The target is an F5/8 type C domain-containing protein from the mussel Mytilus. Its binding site consists of an exposed strand, a neighboring helix and nearby loops.

Target sequence: MSKSILVFEAFSVVNIALKKPSELSSMYEPPHYECCDSDYAVDGYIHDWVNGDFFCAHTDHVEDKQEWWSVDLQDVYTIDYTYIYGRTDCCVDTLANFDVEVISPGTCNRWNNFAIGNIFHCQYQPTGVQQITITCPPNTSGRFVRIKRRDLLPLVICELEVYGNLSNSHLESGLESKTKTAYACGHIGYRYLGPVIYTSVAQSNIECTTMCITKTACTAAEYVKKTNVCLLKGKSPNGTHPSLQPDSDKNVFFIQ

Starting minibinder, 63 residues: MAARSSYTEAELVIRFSGDGRLDLTLTLRTDDDEPATVTLPGREDDPDFSVEDAMAEVDEYLA

Modelled complex:
Amino acid sequence: MSKSILVFEAFSVVNIALKKPSELSSMYEPPHYECCDSDYAVDGYIHDWVNGDFFCAHTDHVEDKQEWWSVDLQDVYTIDYTYIYGRTDCCVDTLANFDVEVISPGTCNRWNNFAIGNIFHCQYQPTGVQQITITCPPNTSGRFVRIKRRDLLPLVICELEVYGNLSNSHLESGLESKTKTAYACGHIGYRYLGPVIYTSVAQSNIECTTMCITKTACTAAEYVKKTNVCLLKGKSPNGTHPSLQPDSDKNVFFIQ
Amino acid sequence: MAARSSYTEAELVIRFSGDGRLDLTLTLRTDDDEPATVTLPGREDDPDFSVEDAMAEVDEYLA
Repeated sequence: MSKSILVFEAFSVVNIALKKPSELSSMYEPPHYECCDSDYAVDGYIHDWVNGDFFCAHTDHVEDKQEWWSVDLQDVYTIDYTYIYGRTDCCVDTLANFDVEVISPGTCNRWNNFAIGNIFHCQYQPTGVQQITITCPPNTSGRFVRIKRRDLLPLVICELEVYGNLSNSHLESGLESKTKTAYACGHIGYRYLGPVIYTSVAQSNIECTTMCITKTACTAAEYVKKTNVCLLKGKSPNGTHPSLQPDSDKNVFFIQ
Repeated sequence: MAARSSYTEAELVIRFSGDGRLDLTLTLRTDDDEPATVTLPGREDDPDFSVEDAMAEVDEYLA
């Protein structure tokens, strides 16, 4: 009698942090080897030293603030647990005295302004570790996972893996999920000097923003409050610095 | 002679359901750094809430 092996569906075990955008509160810059980029904590490598270079996310040694590292999962997940790997060559106190936090979408200044979002606490780890599994309380949902020290010492993370599921509506029986979540950061009383790709009329600021969400290449929705003109705008040619100018007649929402 | 609102930033989350429902969460920020969160009515328990109602309510905060 042959034995069947069930092919498990994608809801089993998938690291949702892999190759996602990340940030450090600071970055150590050693003069003679490659080190320390925040992306090293989500690149799939748990090794620290490889051929004289250091492939862990590593904050600065200046003790002037609580150091943190965060990953943007790019959607809202219910988080079950994380695996966190620190360095193994020395210095176990570089992954110590930290909280693991799951943060609801804060879409403006997405790394620097978590105070607007809801911060959910998964667990505090008081002592130094080289690896640990952190289990989050039930129904802990968010878009960002952050590791933040309670003291002013450096933080080193060689890999962080995150396990969880998209919102419950994405798991309905066999049907492709039709739920979509979109995030936008609005600047009230500003206009964006980016290129216009489409002009329309919208009955509300939100309708204008939803048109941008569904329009290819639209990154910003600029709404003229008095005339209901909706300007759908693309990326700035430089790509890195949206040019905002005060204009009390307009609001602009950037799709995140 | 008081201004209706001094908000300068808004964080918007829009959830589009497959049945045409729209769920909105708006977090508003003033120049004073004290954020205000406005969660527009959840759609789970209010069958009379419409997308037009949600959009109109949000626009009052964005005026």

All structures and binding outcomes here are predictions, with no experimental measurement behind them.

In the starting model, the binder's first strand lies alongside the target's strand. Binder residues Thr8, Ala10, Leu12, Ile14 and Phe16 form backbone hydrogen bonds with target Ile188, Gly186, Ala184, Ala182 and Lys180, respectively. From the binder's helix, Met55, Val58, Asp59 and Leu62 cover the area around target Asn205 and Ile206. Each step mutates the best design so far and is compared with it.

The first step changes proline 41 to serine, at a position in the binder's third strand with no steady target contact. Predicted affinity rises, and the mutation is kept. Ser41 makes no steady contact either, but binder Asp59 gains a hydrogen bond to the backbone of target Ile206, while Phe16 loses its packing against target Lys180, Thr210 and Ile213. Serine supplies the backbone NH that proline lacks, which may help the strand form.

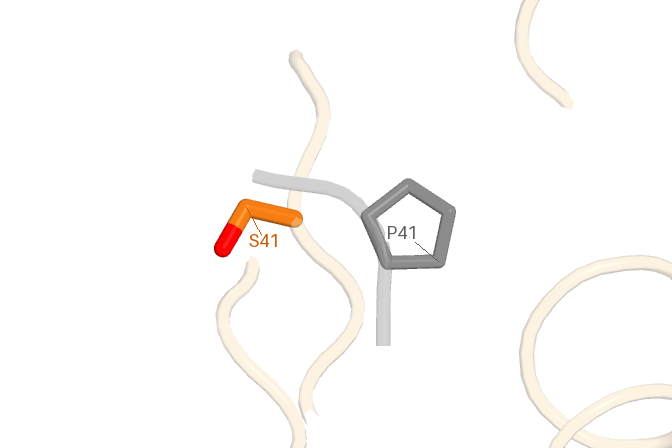
Proline 41 to serine, with the old binder overlaid on the new pose; in close-ups the old side chain is gray, the new one orange, and target residues, when near enough to appear, blue. Only one of the repeated predictions is pictured each time, with dashes for its possible hydrogen bonds; the text counts only contacts that most of the models share.

Next comes serine 6 to aspartate, in a loop with no lasting hold on the target. The mutation is computed to be neutral and is not kept. Binder Glu9 now meets target Cys108, but the new charge finds no partner on the target.

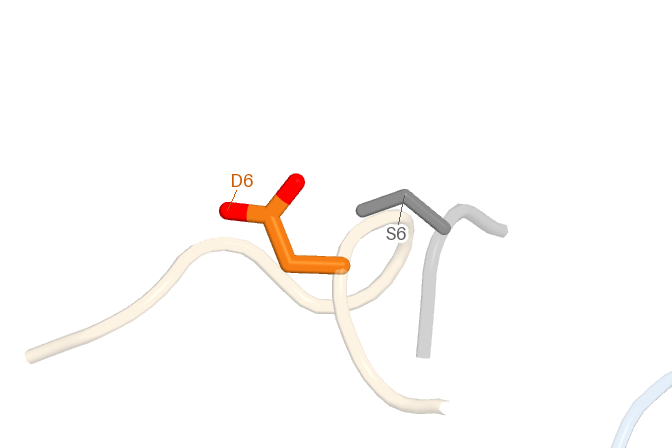
Serine 6 to aspartate, with no target residue close enough to draw.

Aspartate 31 to glutamate lengthens another loop residue outside the interface. Predicted affinity holds level, so Asp31 stays. Binder Glu9 again reaches target Cys108, while Glu31 retains the old charge and engages nothing on the target.

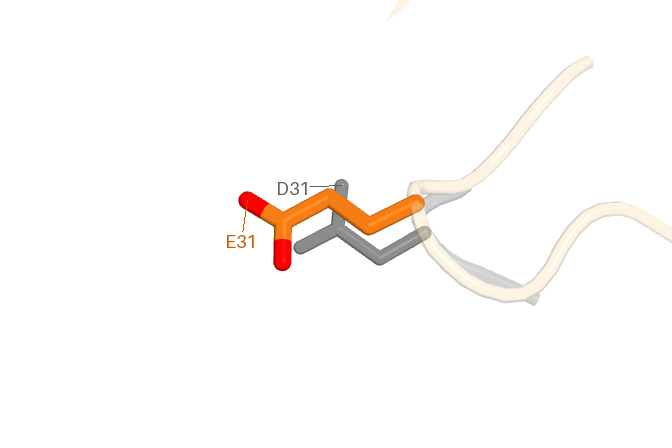
Aspartate 31 to glutamate, with no target residue in range.

Glutamate 11 to threonine alters a first-strand residue that lies against target Gly106 and Thr107 and hydrogen-bonds to the latter's backbone. Predicted affinity is about the same, and Glu11 remains. Threonine only grazes target Gly106, Thr107 and Ala184, and binder Glu9 picks up target Cys108. The lost hydrogen bond may be worth little because water competes for it.

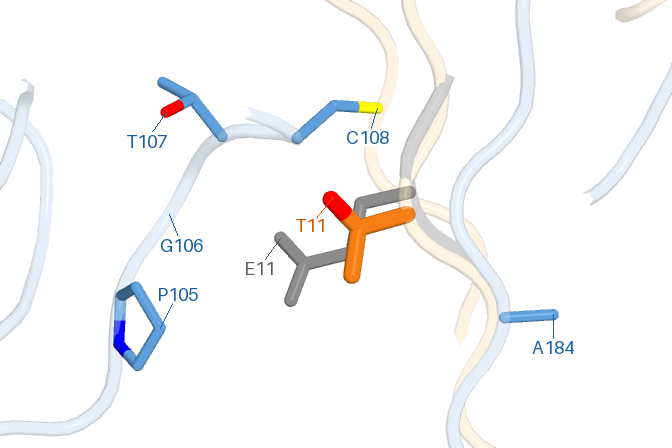
Glutamate 11 to threonine, near target Gly106, Thr107, Cys108 and Ala184.

On the same strand, valine 13 to serine replaces a side chain resting on target Tyr183. The computed effect is neutral, leaving valine in place. Serine still touches Tyr183, suggesting that this contact does not require a branched, nonpolar group.

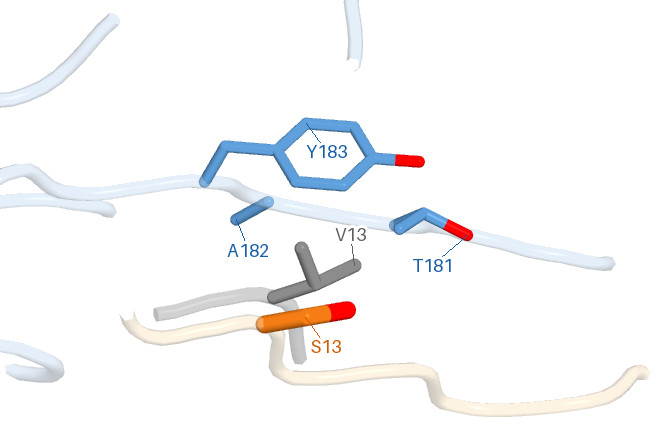
Valine 13 to serine, beside target Thr181, Ala182 and Tyr183.

The next step combines leucine 12 to tyrosine with arginine 29 to leucine. Leu12 nestles among target Ile206, Thr209 and Phe253, whereas Arg29, on the second strand, only brushes target Gly106 and Thr107. Predicted affinity falls sharply, and both mutations are discarded. The complex cannot be modelled with confidence, so no contacts explain the loss. A bulky tyrosine may overfill the space that leucine occupies, but the two effects are not separated.

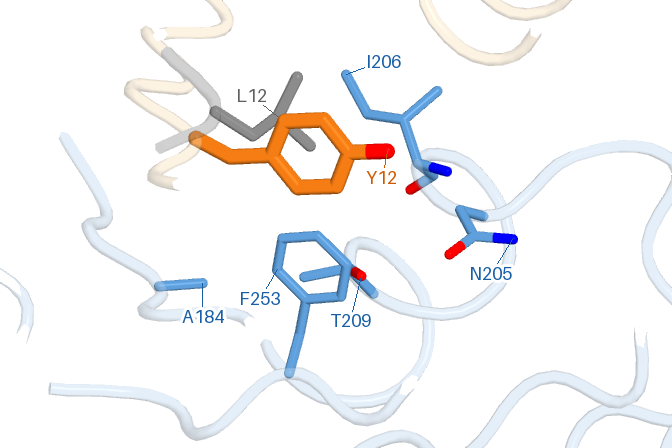
Leucine 12 to tyrosine, among target Ala184, Asn205, Ile206, Thr209 and Phe253.

Leucine 12 to glycine removes the same side chain from among target Ile206, Thr209 and Phe253. Predicted affinity scarcely moves, and Leu12 is retained. Glycine keeps the backbone bond to target Ala184. New contacts from binder Glu11, Ile14 and Phe16 to target Cys108, Ile213 and Thr210, respectively, may offset the missing leucine.

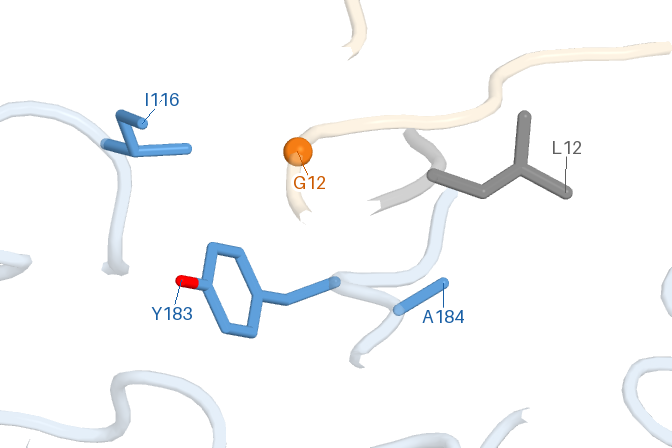
Leucine 12 to glycine, with the old binder overlaid on the new pose, near target Ile116, Tyr183 and Ala184.

Alanine 10 to leucine enlarges a first-strand residue that pairs with target Gly186 and touches target Phe253. This is computed to be strongly unfavorable and is dropped. Leu10 keeps the backbone bond but now leans on target Gly186 and Ile188, and the pose shifts. Binder Thr8 loses its bond to Ile188, and Met55 and Val58 leave target Glu207 and Ile206, although binder Arg15 and Phe16 gain contacts. The larger side chain probably pries this end of the strand away.

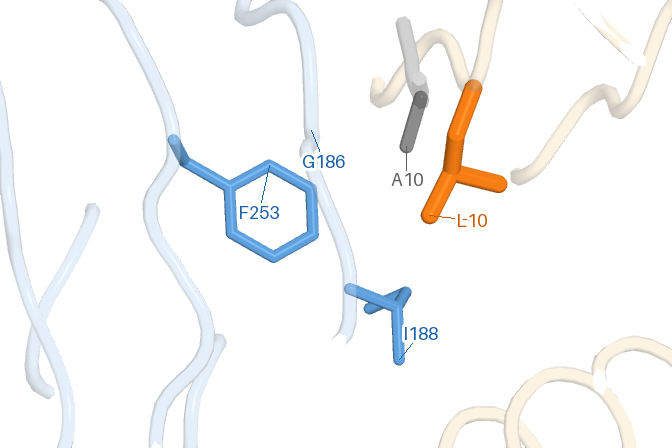
Alanine 10 to leucine, beside target Gly186, Ile188 and Phe253.

Proline 35 to glutamate and leucine 40 to serine come together in the third strand, where neither original residue steadily touches the target. The pair is computed to be favorable, and both are carried forward. The new residues also lack steady contacts, so the interface offers no explanation. An effect on the binder's own sheet is plausible, but neither mutation can be credited alone.

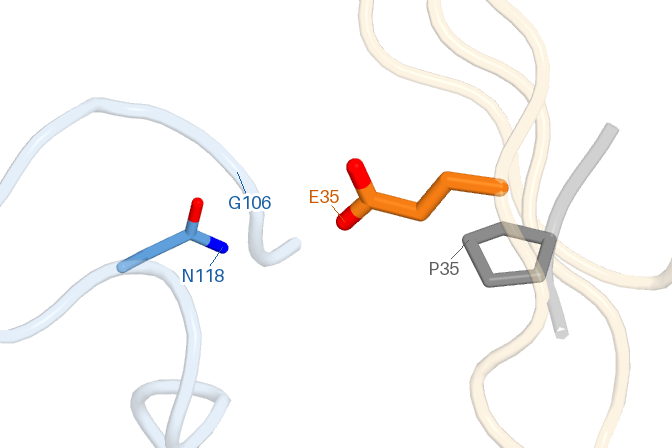
Proline 35 to glutamate, with target Gly106 and Asn118.

Alanine 10 to isoleucine is then paired with phenylalanine 16 to isoleucine. Ala10 sits against target Phe253, and Phe16 at this point has only its backbone bond to target Lys180. Predicted affinity falls steeply, and neither mutation is kept. Ile16 preserves that bond, while Ile10 presses on target Gly186, Ile188 and Phe253. The binder shifts, losing the hydrogen bonds from its Thr8 and Leu62 to target Ile188 and Asn251. The resemblance to the Leu10 variant suggests crowding at position 10, though this step does not isolate it.

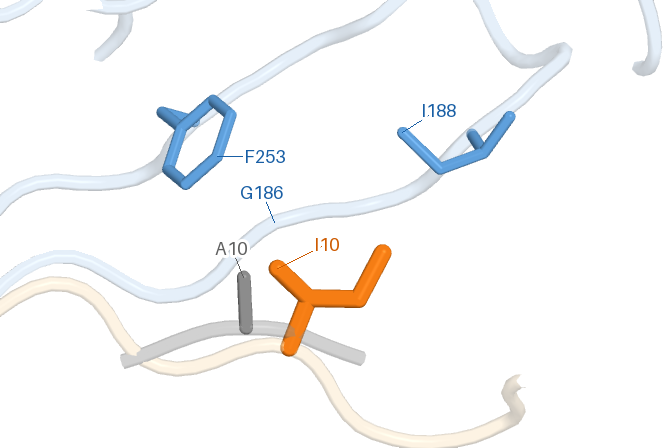
Alanine 10 to isoleucine, beside target Gly186, Ile188 and Phe253.

Another step joins phenylalanine 16 to leucine with glycine 18 to aspartate. Phe16 pairs with target Lys180, and Gly18, in the following loop, skims target Lys178 and Thr179. The combination is computed to be neutral and is set aside. Leu16 maintains the pairing, and Asp18 settles against Lys178 and hydrogen-bonds to its backbone. The cost of ordering a flexible loop may cancel the benefit of these bonds.

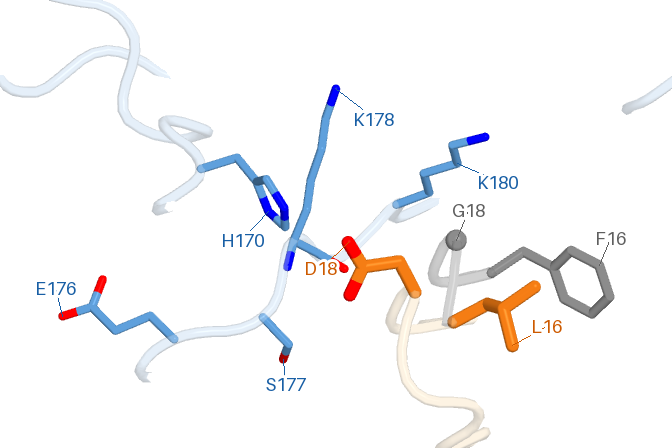
Glycine 18 to aspartate and phenylalanine 16 to leucine, near target Glu176, Ser177, Lys178 and Lys180.

Phenylalanine 49 to tyrosine adds a hydroxyl to a loop residue with no persistent target contact. Predicted affinity rises, making this the best design so far. Tyr49 also stays out of the interface. Elsewhere, binder Phe16 regains target Ile213, and target Ile206 gains binder Leu24 as a neighbor while losing Asp59 and Leu62. The benefit is probably indirect, perhaps through an adjustment of the binder's helix against its sheet.

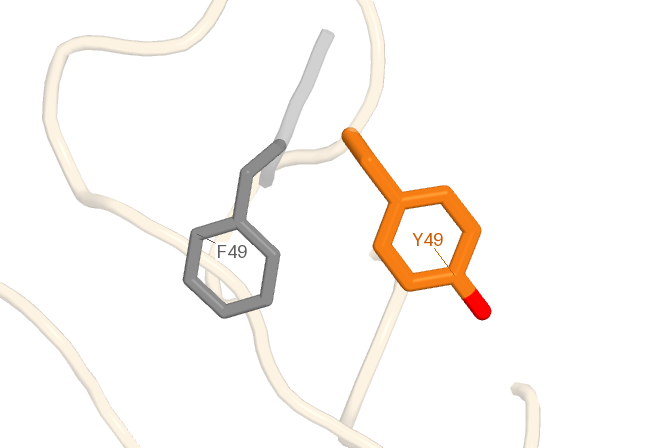
Phenylalanine 49 to tyrosine, with no target residue near enough to show.

Phenylalanine 16 to leucine is now tried alone, in a design where the ring lies against target Lys180, Thr210 and Ile213. Predicted affinity is essentially unchanged, and Phe16 stays. Leucine gives up this packing but holds the backbone bond to Lys180, which may be the more important interaction.

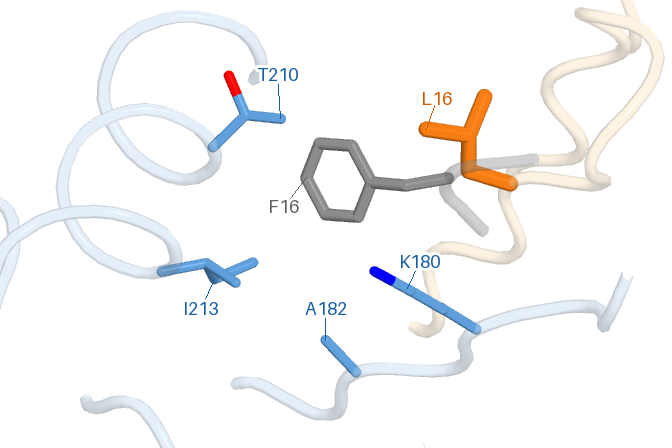
Phenylalanine 16 to leucine, facing target Lys180, Ala182, Thr210 and Ile213.

Phenylalanine 16 to asparagine offers those same target residues a polar amide. This too is computed to be neutral and is not adopted. The backbone bond survives the loss of the ring's contacts, and binder Arg15 reaches target Thr181, possibly compensating in part.

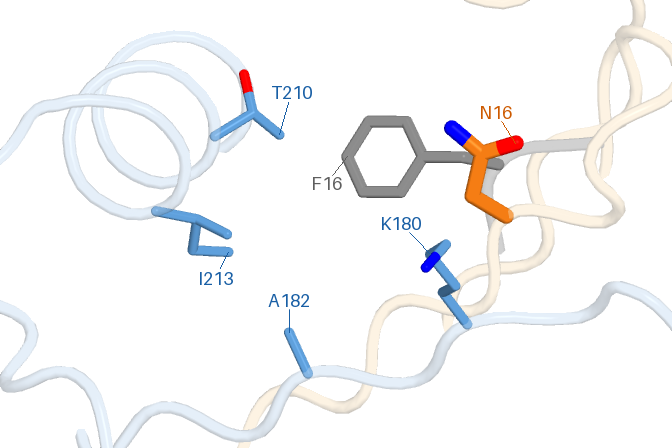
Phenylalanine 16 to asparagine, facing target Lys180, Ala182, Thr210 and Ile213.

Arginine 29 to tryptophan places a large ring at a second-strand position that currently has no steady target partner. With predicted affinity about level, arginine remains. Trp29 meets target Ile116, and binder Arg15 trades target Thr179 for Thr181. The added contact may be too peripheral to matter.

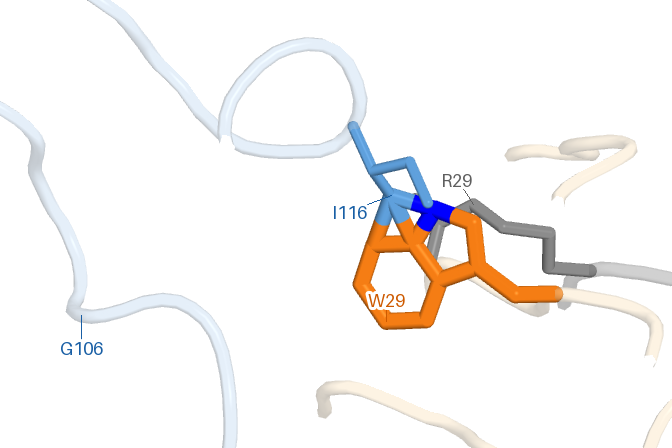
Arginine 29 to tryptophan, near target Gly106 and Ile116.

Glycine 18 to tyrosine enlarges the loop residue that lightly touches target Lys178. No clear change in affinity is predicted, and glycine is retained. Tyr18 lies along Lys178 and forms a backbone bond with it. As with aspartate here, extending the pairing seems to add little.

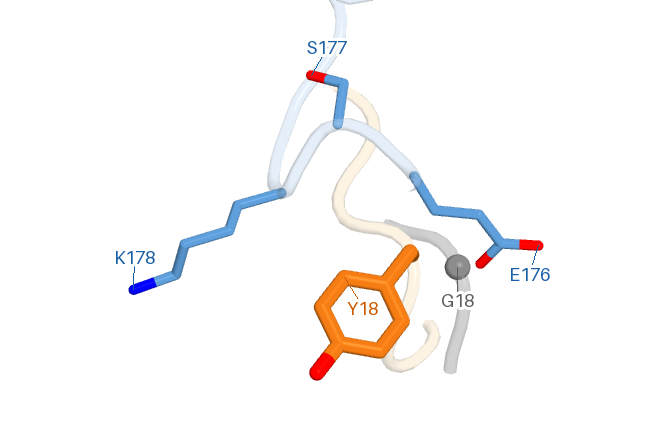
Glycine 18 to tyrosine, beside target Glu176, Ser177 and Lys178.

Phenylalanine 16 to serine replaces the ring next to target Lys180, Thr210 and Ile213 with a small polar group. The mutation is computed to be neutral and is not kept. Ser16 makes only the backbone bond to Lys180, and binder Arg15 again gains target Thr181. This supports the inference that the side chain at position 16 matters little.

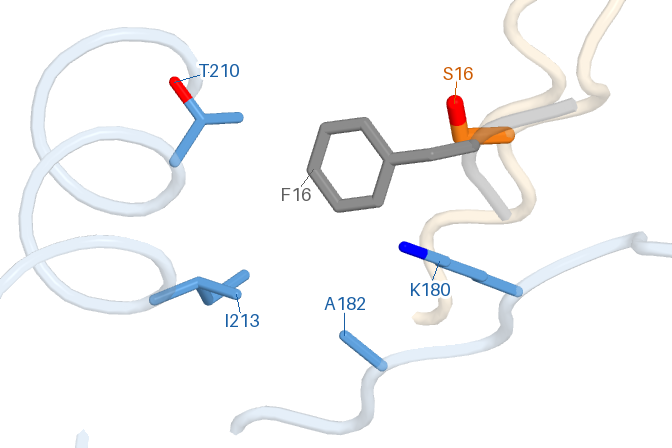
Phenylalanine 16 to serine, facing target Lys180, Ala182, Thr210 and Ile213.

The best design overall carries proline 35 to glutamate, leucine 40 to serine, proline 41 to serine and phenylalanine 49 to tyrosine. Its predicted affinity is far above that of the start, and its interface is modelled with confidence.

Final sequence: MAARSSYTEAELVIRFSGDGRLDLTLTLRTDDDEEATVTSSGREDDPDYSVEDAMAEVDEYLA

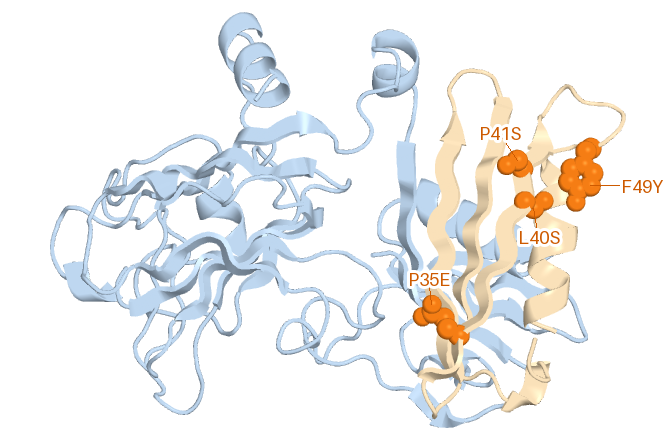
The final complex, with the target pale blue, the binder pale orange and side chains that differ from the start as orange spheres.

For this target, the predictions favor a binder strand whose positions 8, 10, 12, 14 and 16 pair through the backbone with the target strand from Lys180 to Ile188. Position 10 is best kept small, as alanine, since both variants with larger residues there shift the pose and lose much predicted affinity. Position 12 accepts leucine or even glycine, whereas tyrosine is suspect, though tried only with a second mutation. Positions 11, 13, 16 and 18 are tolerant, and extra contacts from 18 or 29 bring no computed gain.

In the best model, the binder's nonpolar Leu24, Met55 and Val58 cover target Ile206, its Leu62 meets target Ile188 and Phe253, and its Asp59 bonds to the backbone of target Asn205, although no step tests these positions. The predicted gains all come from outside the interface, where proline or hydrophobic residues give way to more polar ones. The predictions thus favor preserving the strand pairing, avoiding bulk near target Gly186 and Phe253, and refining the fold that supports the contact surface.